Reading a Nanobody Interface, One Replacement at a Time

The target was the small subunit of exodeoxyribonuclease 7 from Chloracidobacterium, part of a bacterial enzyme that degrades DNA. The binder was a nanobody, numbered sequentially along its chain. Every structure and every outcome below was computed, not measured, so each statement about binding is a prediction.

Target sequence: MPTPKAPESLTYEAALAELEQIVQQMEDGQLPLEAALDLFERGMMLARHCRDRLLAAEQRIEIILKSADGSVITAPFAPTGDDADNE

Starting nanobody: QVQLQESGGGLVQAGGSLRLSCAASGSFDNVVSAGWYRQAPGKQREFVAISLYRSTYYAGSVKGRFTISRDNAKNTVYLQMNSLEPEDTAVYYCNVWADGSRYWGQGTQVTVSA

The two are predicted to dock like this:
Amino acid sequence: MPTPKAPESLTYEAALAELEQIVQQMEDGQLPLEAALDLFERGMMLARHCRDRLLAAEQRIEIILKSADGSVITAPFAPTGDDADNE
Amino acid sequence: QVQLQESGGGLVQAGGSLRLSCAASGSFDNVVSAGWYRQAPGKQREFVAISLYRSTYYAGSVKGRFTISRDNAKNTVYLQMNSLEPEDTAVYYCNVWADGSRYWGQGTQVTVSA
């Protein structure tokens, strides 16, 4: 059986699915304390990864909406200024 | 659908050894845990051993006598049971949490005679 993938390498959907599974396994209540703590730590890492992916997606949507609305394209989310060329 | 098949159970005298195997009928992409539980007649099913990511954990009653291991190439998890005692008599079940789901095997009987 394969080794678990690092949380940061998972897609949002895969990380969320694993997180939900971890919650179900913890709710099952048949694990020794040390195993439950290990599982909890993995779950926290997955939750952070999911949050980071959602924040990144929210940021992209906000930039797109500002561009579609015709307002200032130099929104604070631009990395090094508007005059950066497309390379 | 992936199914789990246990094997290796049987009758053994106290002090003896058995090796249980749990083979998956297919592949998993992301395995969270693989482990062993057991149920004696008239009792609730209880935890025996689990391989969780890269760590292993054991019930206190089997620690030092049982060893869980995995063979990733064969999609198989093992339970090596040494120094068996009559109190280890139970149906042993394989359990896998993988790919968003929980899987149970059908069980294999282990009987330890005094």

In the starting model the nanobody lay across two helical stretches of the target, the loop between them and the loose N-terminal segment. Its first loop (CDR1) met the target's N-terminus and E18: V31 rested on M1 and P2, and N30 hydrogen-bonded to E18. The second loop (CDR2) covered the target's A35, D38 and L39 with L52, Y53 and Y57. In the third loop (CDR3), W97 lay against Q21, Q24 and Q25, while R102 formed a salt bridge with D28. The framework residues Y37 and F47 touched Q30 and P32. The site thus mixed greasy patches with charged residues of both signs. Each mutant below was compared with the working design, the best one found up to that point.

1. The first mutant combined I50P and Y57F, both in CDR2, and was less likely to bind, by the model. In the working design, Y57 packed on the target's E34, A35 and D38 and hydrogen-bonded to D38, while I50 only grazed Q25, L31 and A35. Neither new side chain was placed with confidence. Phenylalanine lacks tyrosine's hydroxyl, so the loss of a polar partner for D38 may have contributed, but the pair cannot be separated. The working design stayed as it was.

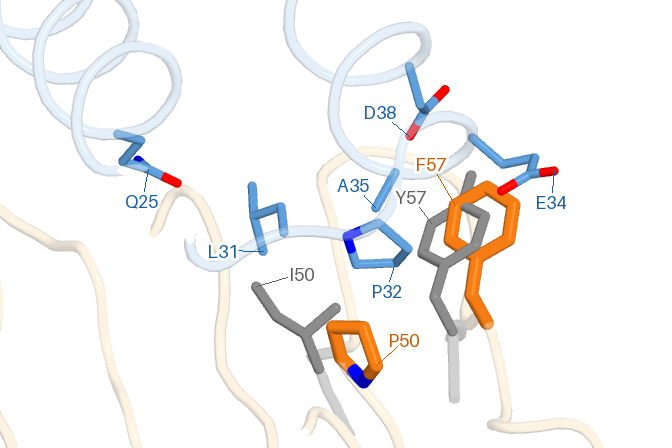
I50P and Y57F beside target residues Q25, L31, P32, E34, A35 and D38, with the old side chains in gray, the new ones in orange and the target's residues in blue. Each close-up shows one of several predicted models, with close polar atoms joined by dashes; the discussion ignores those that don't recur across predictions.

2. N30Y in CDR1 was joined with S55I in CDR2, and predicted affinity decreased sharply. N30 had hydrogen-bonded to the target's E18, and S55 had sat at the edge of D38. The model gave no reliable position for either newcomer. Both replacements put a larger, less polar side chain near an acidic target residue, which probably suited the site poorly. Neither was kept.

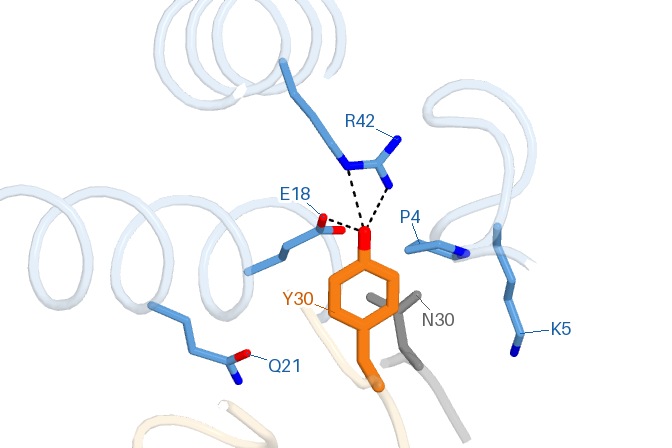
N30Y near target residues P4, K5, E18, Q21 and R42.

3. V31I in CDR1 and D99S in CDR3 were tried together, and the modelled interaction got weaker. V31 had packed on the target's M1 and P2, while D99 had made only marginal contact with Q21. The new side chains could not be placed dependably. Isoleucine is only slightly larger than valine, and serine removes a charge, but the contacts do not explain which change mattered. The working design was unchanged.

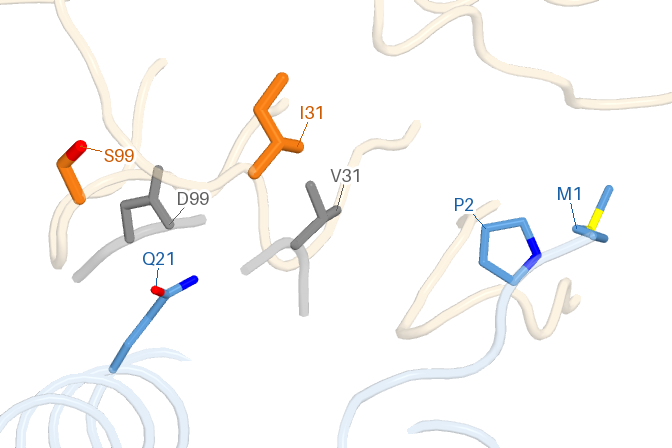
V31I and D99S with target residues M1, P2 and Q21.

4. S33G, a single replacement in CDR1, left predicted affinity about where it was. Glycine has no side chain to replace the serine's hydrogen bond to the target's Q25, and W97 and S101 also lost contacts, with Q24 and Q21. Elsewhere, D29 formed a salt bridge with K5, N30 bonded to K5's backbone, and F47 reached L31. These gains may have offset the losses. With no clear advantage, the mutant was not carried forward.

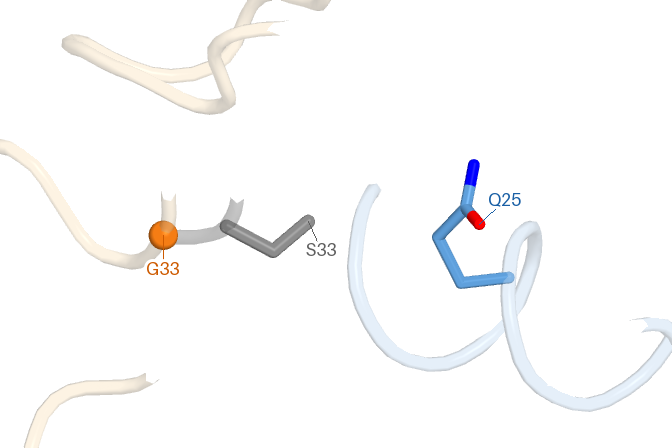
S33G beside target residue Q25.

5. A98G and S101G, both in CDR3, made a mutant that was less likely to bind, by the model. A98 had only brushed the target's Q21, and S101 had bonded to Q21 through its own backbone, a group that glycine also has. Neither glycine was positioned confidently. The contacts therefore do not account for the drop, and the two changes were not tested apart. The working design remained in place.

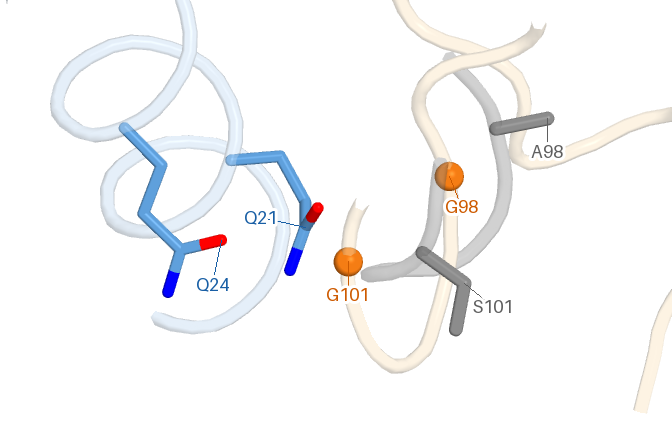
A98G and S101G near target residues Q21 and Q24.

6. V31L in CDR1 was paired with L52Y in CDR2, and predicted affinity decreased. V31 had covered the target's M1 and P2, and L52 had packed on A35, D38 and L39. No trustworthy placement emerged for either replacement. Tyrosine's extra bulk and polar hydroxyl may have been awkward where leucine had met A35 and L39, although V31L could also have contributed. Neither change was retained.

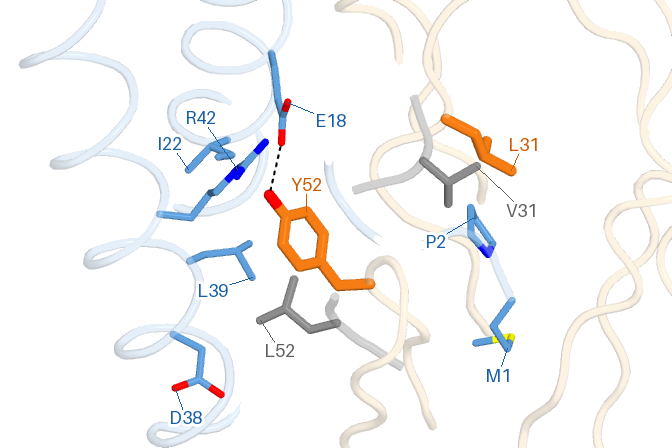
V31L and L52Y with target residues M1, P2, E18, I22, D38, L39 and R42.

7. Y53E, alone in CDR2, was more likely to bind, by the model. Y53 had packed on the target's P4, L39 and R42 and hydrogen-bonded to E18. E53 kept the contact with P4 and formed a salt bridge with R42, while D29 paired with K5, N30 bonded to K5's backbone and F28 reached M1. L52 lost A35, and N72 lost a backbone bond to M1. The likeliest reason for the gain is the match between glutamate's negative charge and R42's positive one. Y53E became part of the working design.

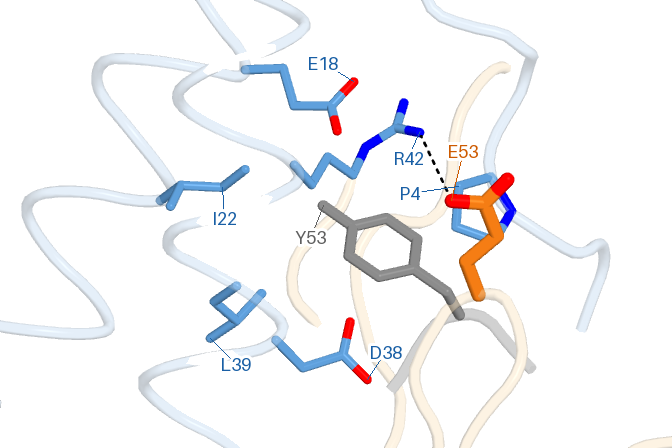
Y53E among target residues P4, E18, I22, D38, L39 and R42.

8. S101N in CDR3 produced no real change in predicted affinity. S101 had held the target's Q21 through a backbone hydrogen bond; N101 merely skimmed that residue, while R70 gained a contact with T3. Asparagine is larger than serine but also polar and uncharged, which may be why the swap was tolerated. The working design kept its serine.

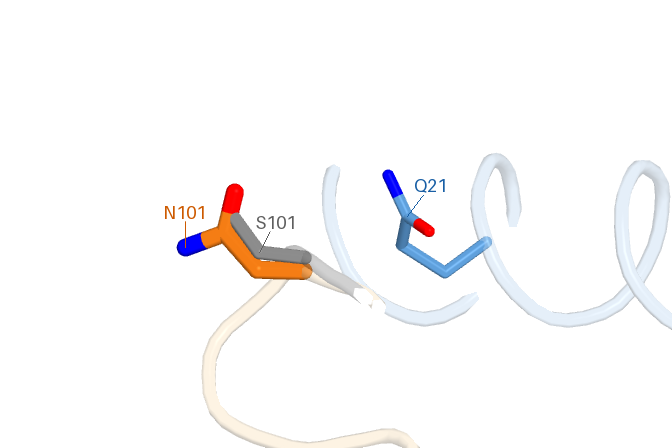
S101N beside target residue Q21.

9. L52Y, now tested alone in CDR2, weakened the modelled interaction severely. In the current working design, L52 packed on the target's D38 and L39, and the model could not settle where tyrosine would go. The result suggests that a bulky, partly polar ring is a poor substitute for leucine here. It also makes L52Y a plausible contributor to the earlier loss alongside V31L. L52 stayed.

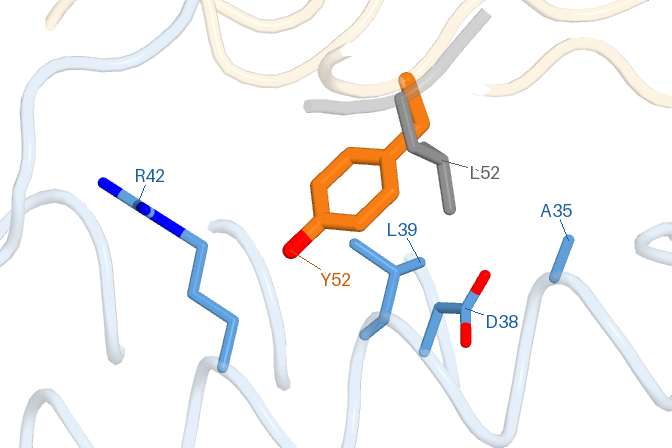
L52Y with target residues A35, D38, L39 and R42.

10. I50Y in CDR2 was far less likely to bind, by the model. I50 had made only light contact with the target's Q25, L31 and A35. Y50 looked busier, hydrogen-bonding to Q25 and packing on L31, but V32 lost its contact with I22. Tyrosine's size was probably too costly at this position, which shows that more local contacts need not mean a better design. Isoleucine was kept.

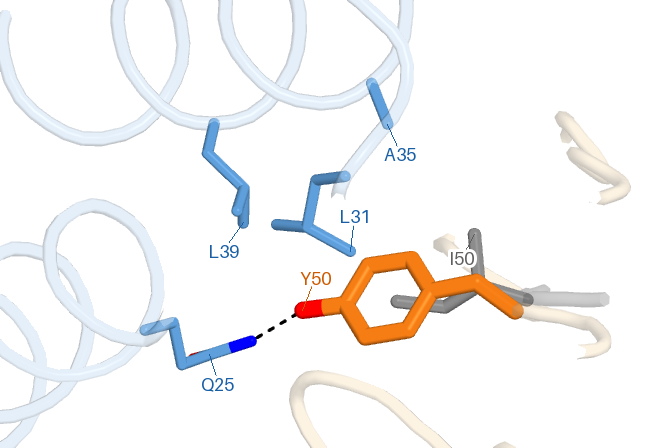
I50Y among target residues Q25, L31, A35 and L39.

11. L52F in CDR2 was combined with R102Y in CDR3, and predicted affinity fell steeply. L52 had packed on the target's D38 and L39, while R102 had formed a salt bridge with D28. Neither aromatic newcomer had a dependable position. Tyrosine cannot replace arginine's positive charge opposite D28, and phenylalanine is bulkier than leucine; either could have hurt, and the pair does not say which did. Both original residues remained.

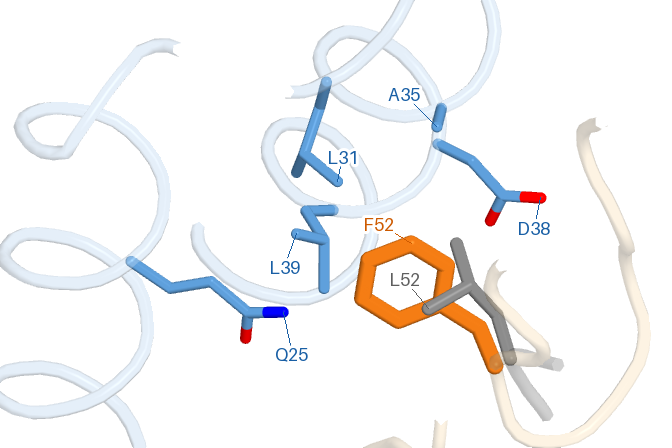
L52F, laid onto the earlier design's pose, near target residues Q25, L31, A35, D38 and L39.

12. D99Y in CDR3 made the modelled interaction much weaker. D99 had barely met the target's Q21, so little direct contact was at stake, and the tyrosine was not confidently placed. Exchanging a compact charged side chain for a large aromatic one may have disturbed the loop, but the contacts do not demonstrate it. D99 stayed in the working design.

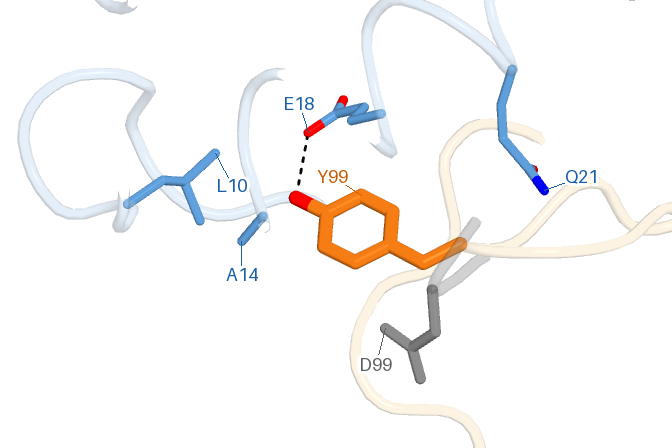
D99Y with target residues L10, A14, E18 and Q21.

13. F28M in CDR1 and V96L in CDR3 together left predicted affinity essentially level. F28 had packed on the target's M1, whereas M28 packed on P2; V96 and L96 both packed on M1. Around them, N72 and N75 gained hydrogen bonds to M1's backbone, while V32 lost I22, R70 lost its bond to P2's backbone and D71 lost its backbone pairing with M1. Each replacement kept a nonpolar side chain near the N-terminus, which may explain the even result. The working design did not change.

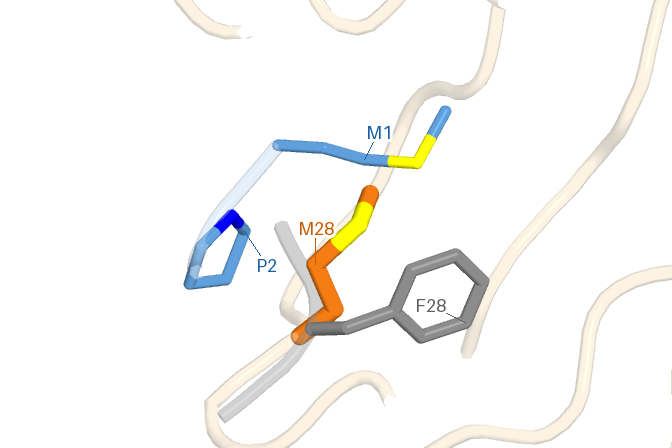
F28M beside target residues M1 and P2.

14. I50L in CDR2 and D99S in CDR3 gave a mutant that was less likely to bind, by the model. I50 had only grazed the target's Q25, L31 and A35, and L50 packed on L31. S99 lacked the slight contact D99 had made with Q21, and R70 lost its bond to P2's backbone. Leucine is as nonpolar as isoleucine, so the loss of D99's charge may have mattered more, but this pair cannot settle the point. Neither replacement was adopted.

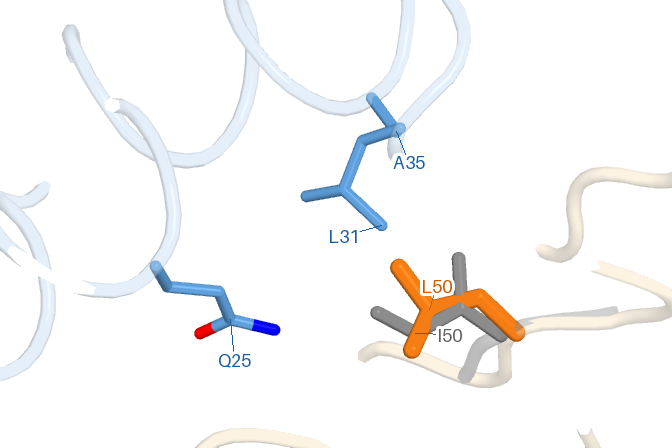
I50L near target residues Q25, L31 and A35.

15. D29I in CDR1 and Y57L in CDR2 lowered predicted affinity. D29 had formed a salt bridge with the target's K5, and I29 only touched P2 and K5 lightly. L57 still packed on E34 and A35 but lost both the packing and the hydrogen bond at D38. L52 regained A35, while F47 lost L31. Trading charged and polar groups for purely greasy ones probably cost more than it returned. D29 and Y57 were retained.

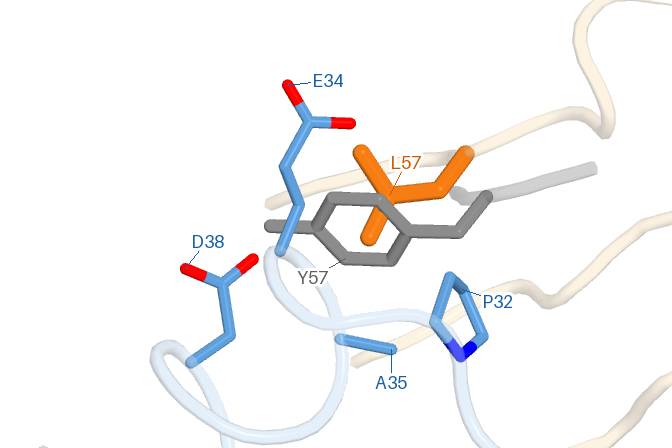
Y57L with target residues P32, E34, A35 and D38.

16. D29N in CDR1 was joined with Y57D in CDR2, and the modelled interaction became far weaker. N29 kept only a faint contact with the target's K5 in place of the salt bridge. D57 gave up tyrosine's packing on E34, A35 and D38, keeping a hydrogen bond to A35's backbone, and F47 lost L31. A negative charge near the acidic E34 and D38 was probably unfavorable, though D29N may have added to the loss. The working design was left alone.

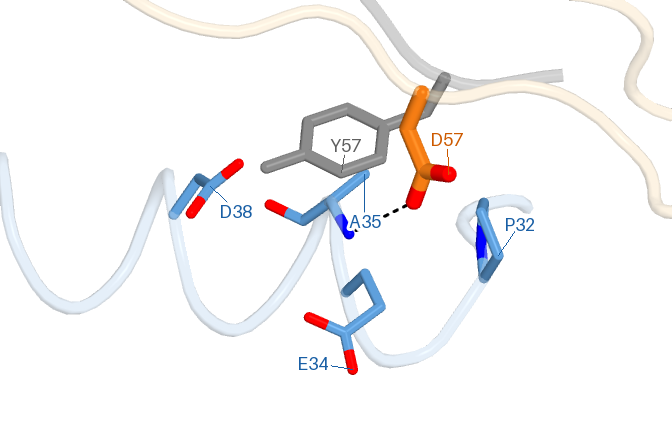
Y57D among target residues P32, E34, A35 and D38.

17. V32L in CDR1 and S101N in CDR3 were combined, and the mutant was more likely to bind, by the model. V32 had packed on the target's E18 and I22; L32 covered those two and also Q21 and L39. N101 kept the backbone hydrogen bond to Q21 that S101 had made, and N30 gained packing on K5. Since S101N alone had made no difference in this same background, the longer nonpolar side chain at position 32 probably supplied much of the gain. Both replacements entered the working design.

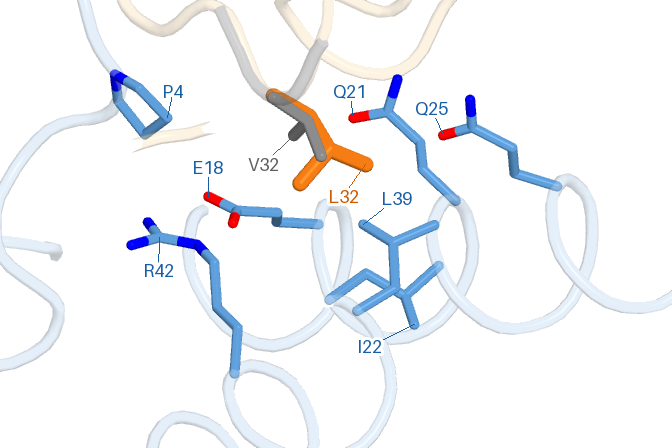
V32L with target residues P4, E18, Q21, I22, Q25, L39 and R42.

18. S55G and T56N, neighbors in CDR2, brought another increase in predicted affinity. S55 had hydrogen-bonded to the target's D38, whereas G55 only brushed it; neither T56 nor N56 made a steady contact. Nearby, L52 regained A35 and R54 gained a backbone hydrogen bond to D38, although E53 now sat close to that like-charged residue and N72 lost P2. The smaller glycine may have let the loop settle more favorably, but the two changes were never separated. Both were carried forward.

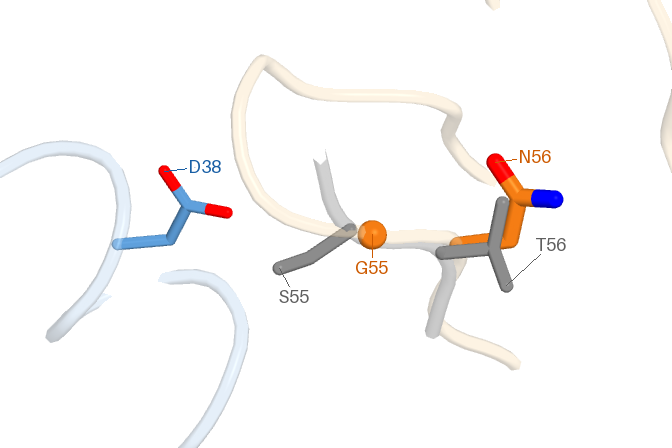
S55G and T56N beside target residue D38.

19. S33E in CDR1 and R102W in CDR3 left the mutant far less likely to bind, by the model. E33 preserved the hydrogen bond to the target's Q25. W102 bonded to Q21 and packed on Q21 and Q25, but the salt bridge with D28 was gone. W97 gained E18, while L32 lost L39 and F47 lost its contacts with Q30. The missing positive charge opposite D28 is a reasonable suspect, though S33E may share the blame. Neither replacement was kept.

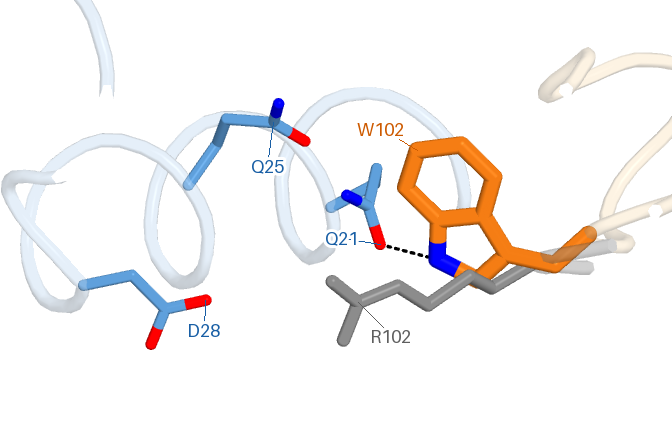
R102W near target residues Q21, Q25 and D28.

The best design overall was therefore the one reached with S55G and T56N, which also carried Y53E, V32L and S101N. It was predicted to bind far better than the starting nanobody, with moderate confidence in its modelled interface.

Final nanobody: QVQLQESGGGLVQAGGSLRLSCAASGSFDNVLSAGWYRQAPGKQREFVAISLERGNYYAGSVKGRFTISRDNAKNTVYLQMNSLEPEDTAVYYCNVWADGNRYWGQGTQVTVSA

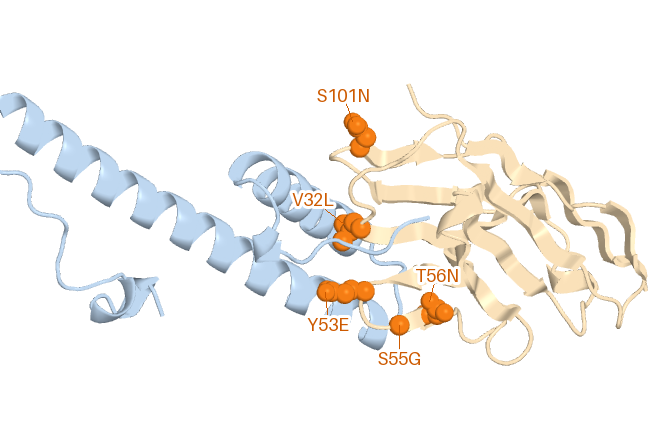
The whole final complex, with the target in pale blue, the binder in pale orange and the side chains that differ from the start as orange spheres.

Taken together, the predictions favor a binder that matches this site's alternating character. At position 32, a leucine suits the greasy ground around the target's I22 and L39. At position 52, leucine is also preferred: tyrosine failed alone, and phenylalanine failed in a pair. Position 50 favors isoleucine and clearly disfavors tyrosine; leucine and proline were tried only in losing pairs. Position 53 rewards a negative charge that can meet R42, though D38 lies close by. Position 57 appears to want tyrosine, which offers both packing and a polar group to D38, but its replacements always came with others. The same caution applies to arginine at 102, facing D28, and to aspartate at 29, facing K5. D99 is best left alone, even though its contacts do not show why. Positions 33 and 101 look more forgiving, since S33G and S101N each made little difference alone. Above all, the predictions advise against bulky aromatic rings at 50, 52 and 99, and against judging a replacement only by the new contacts it makes.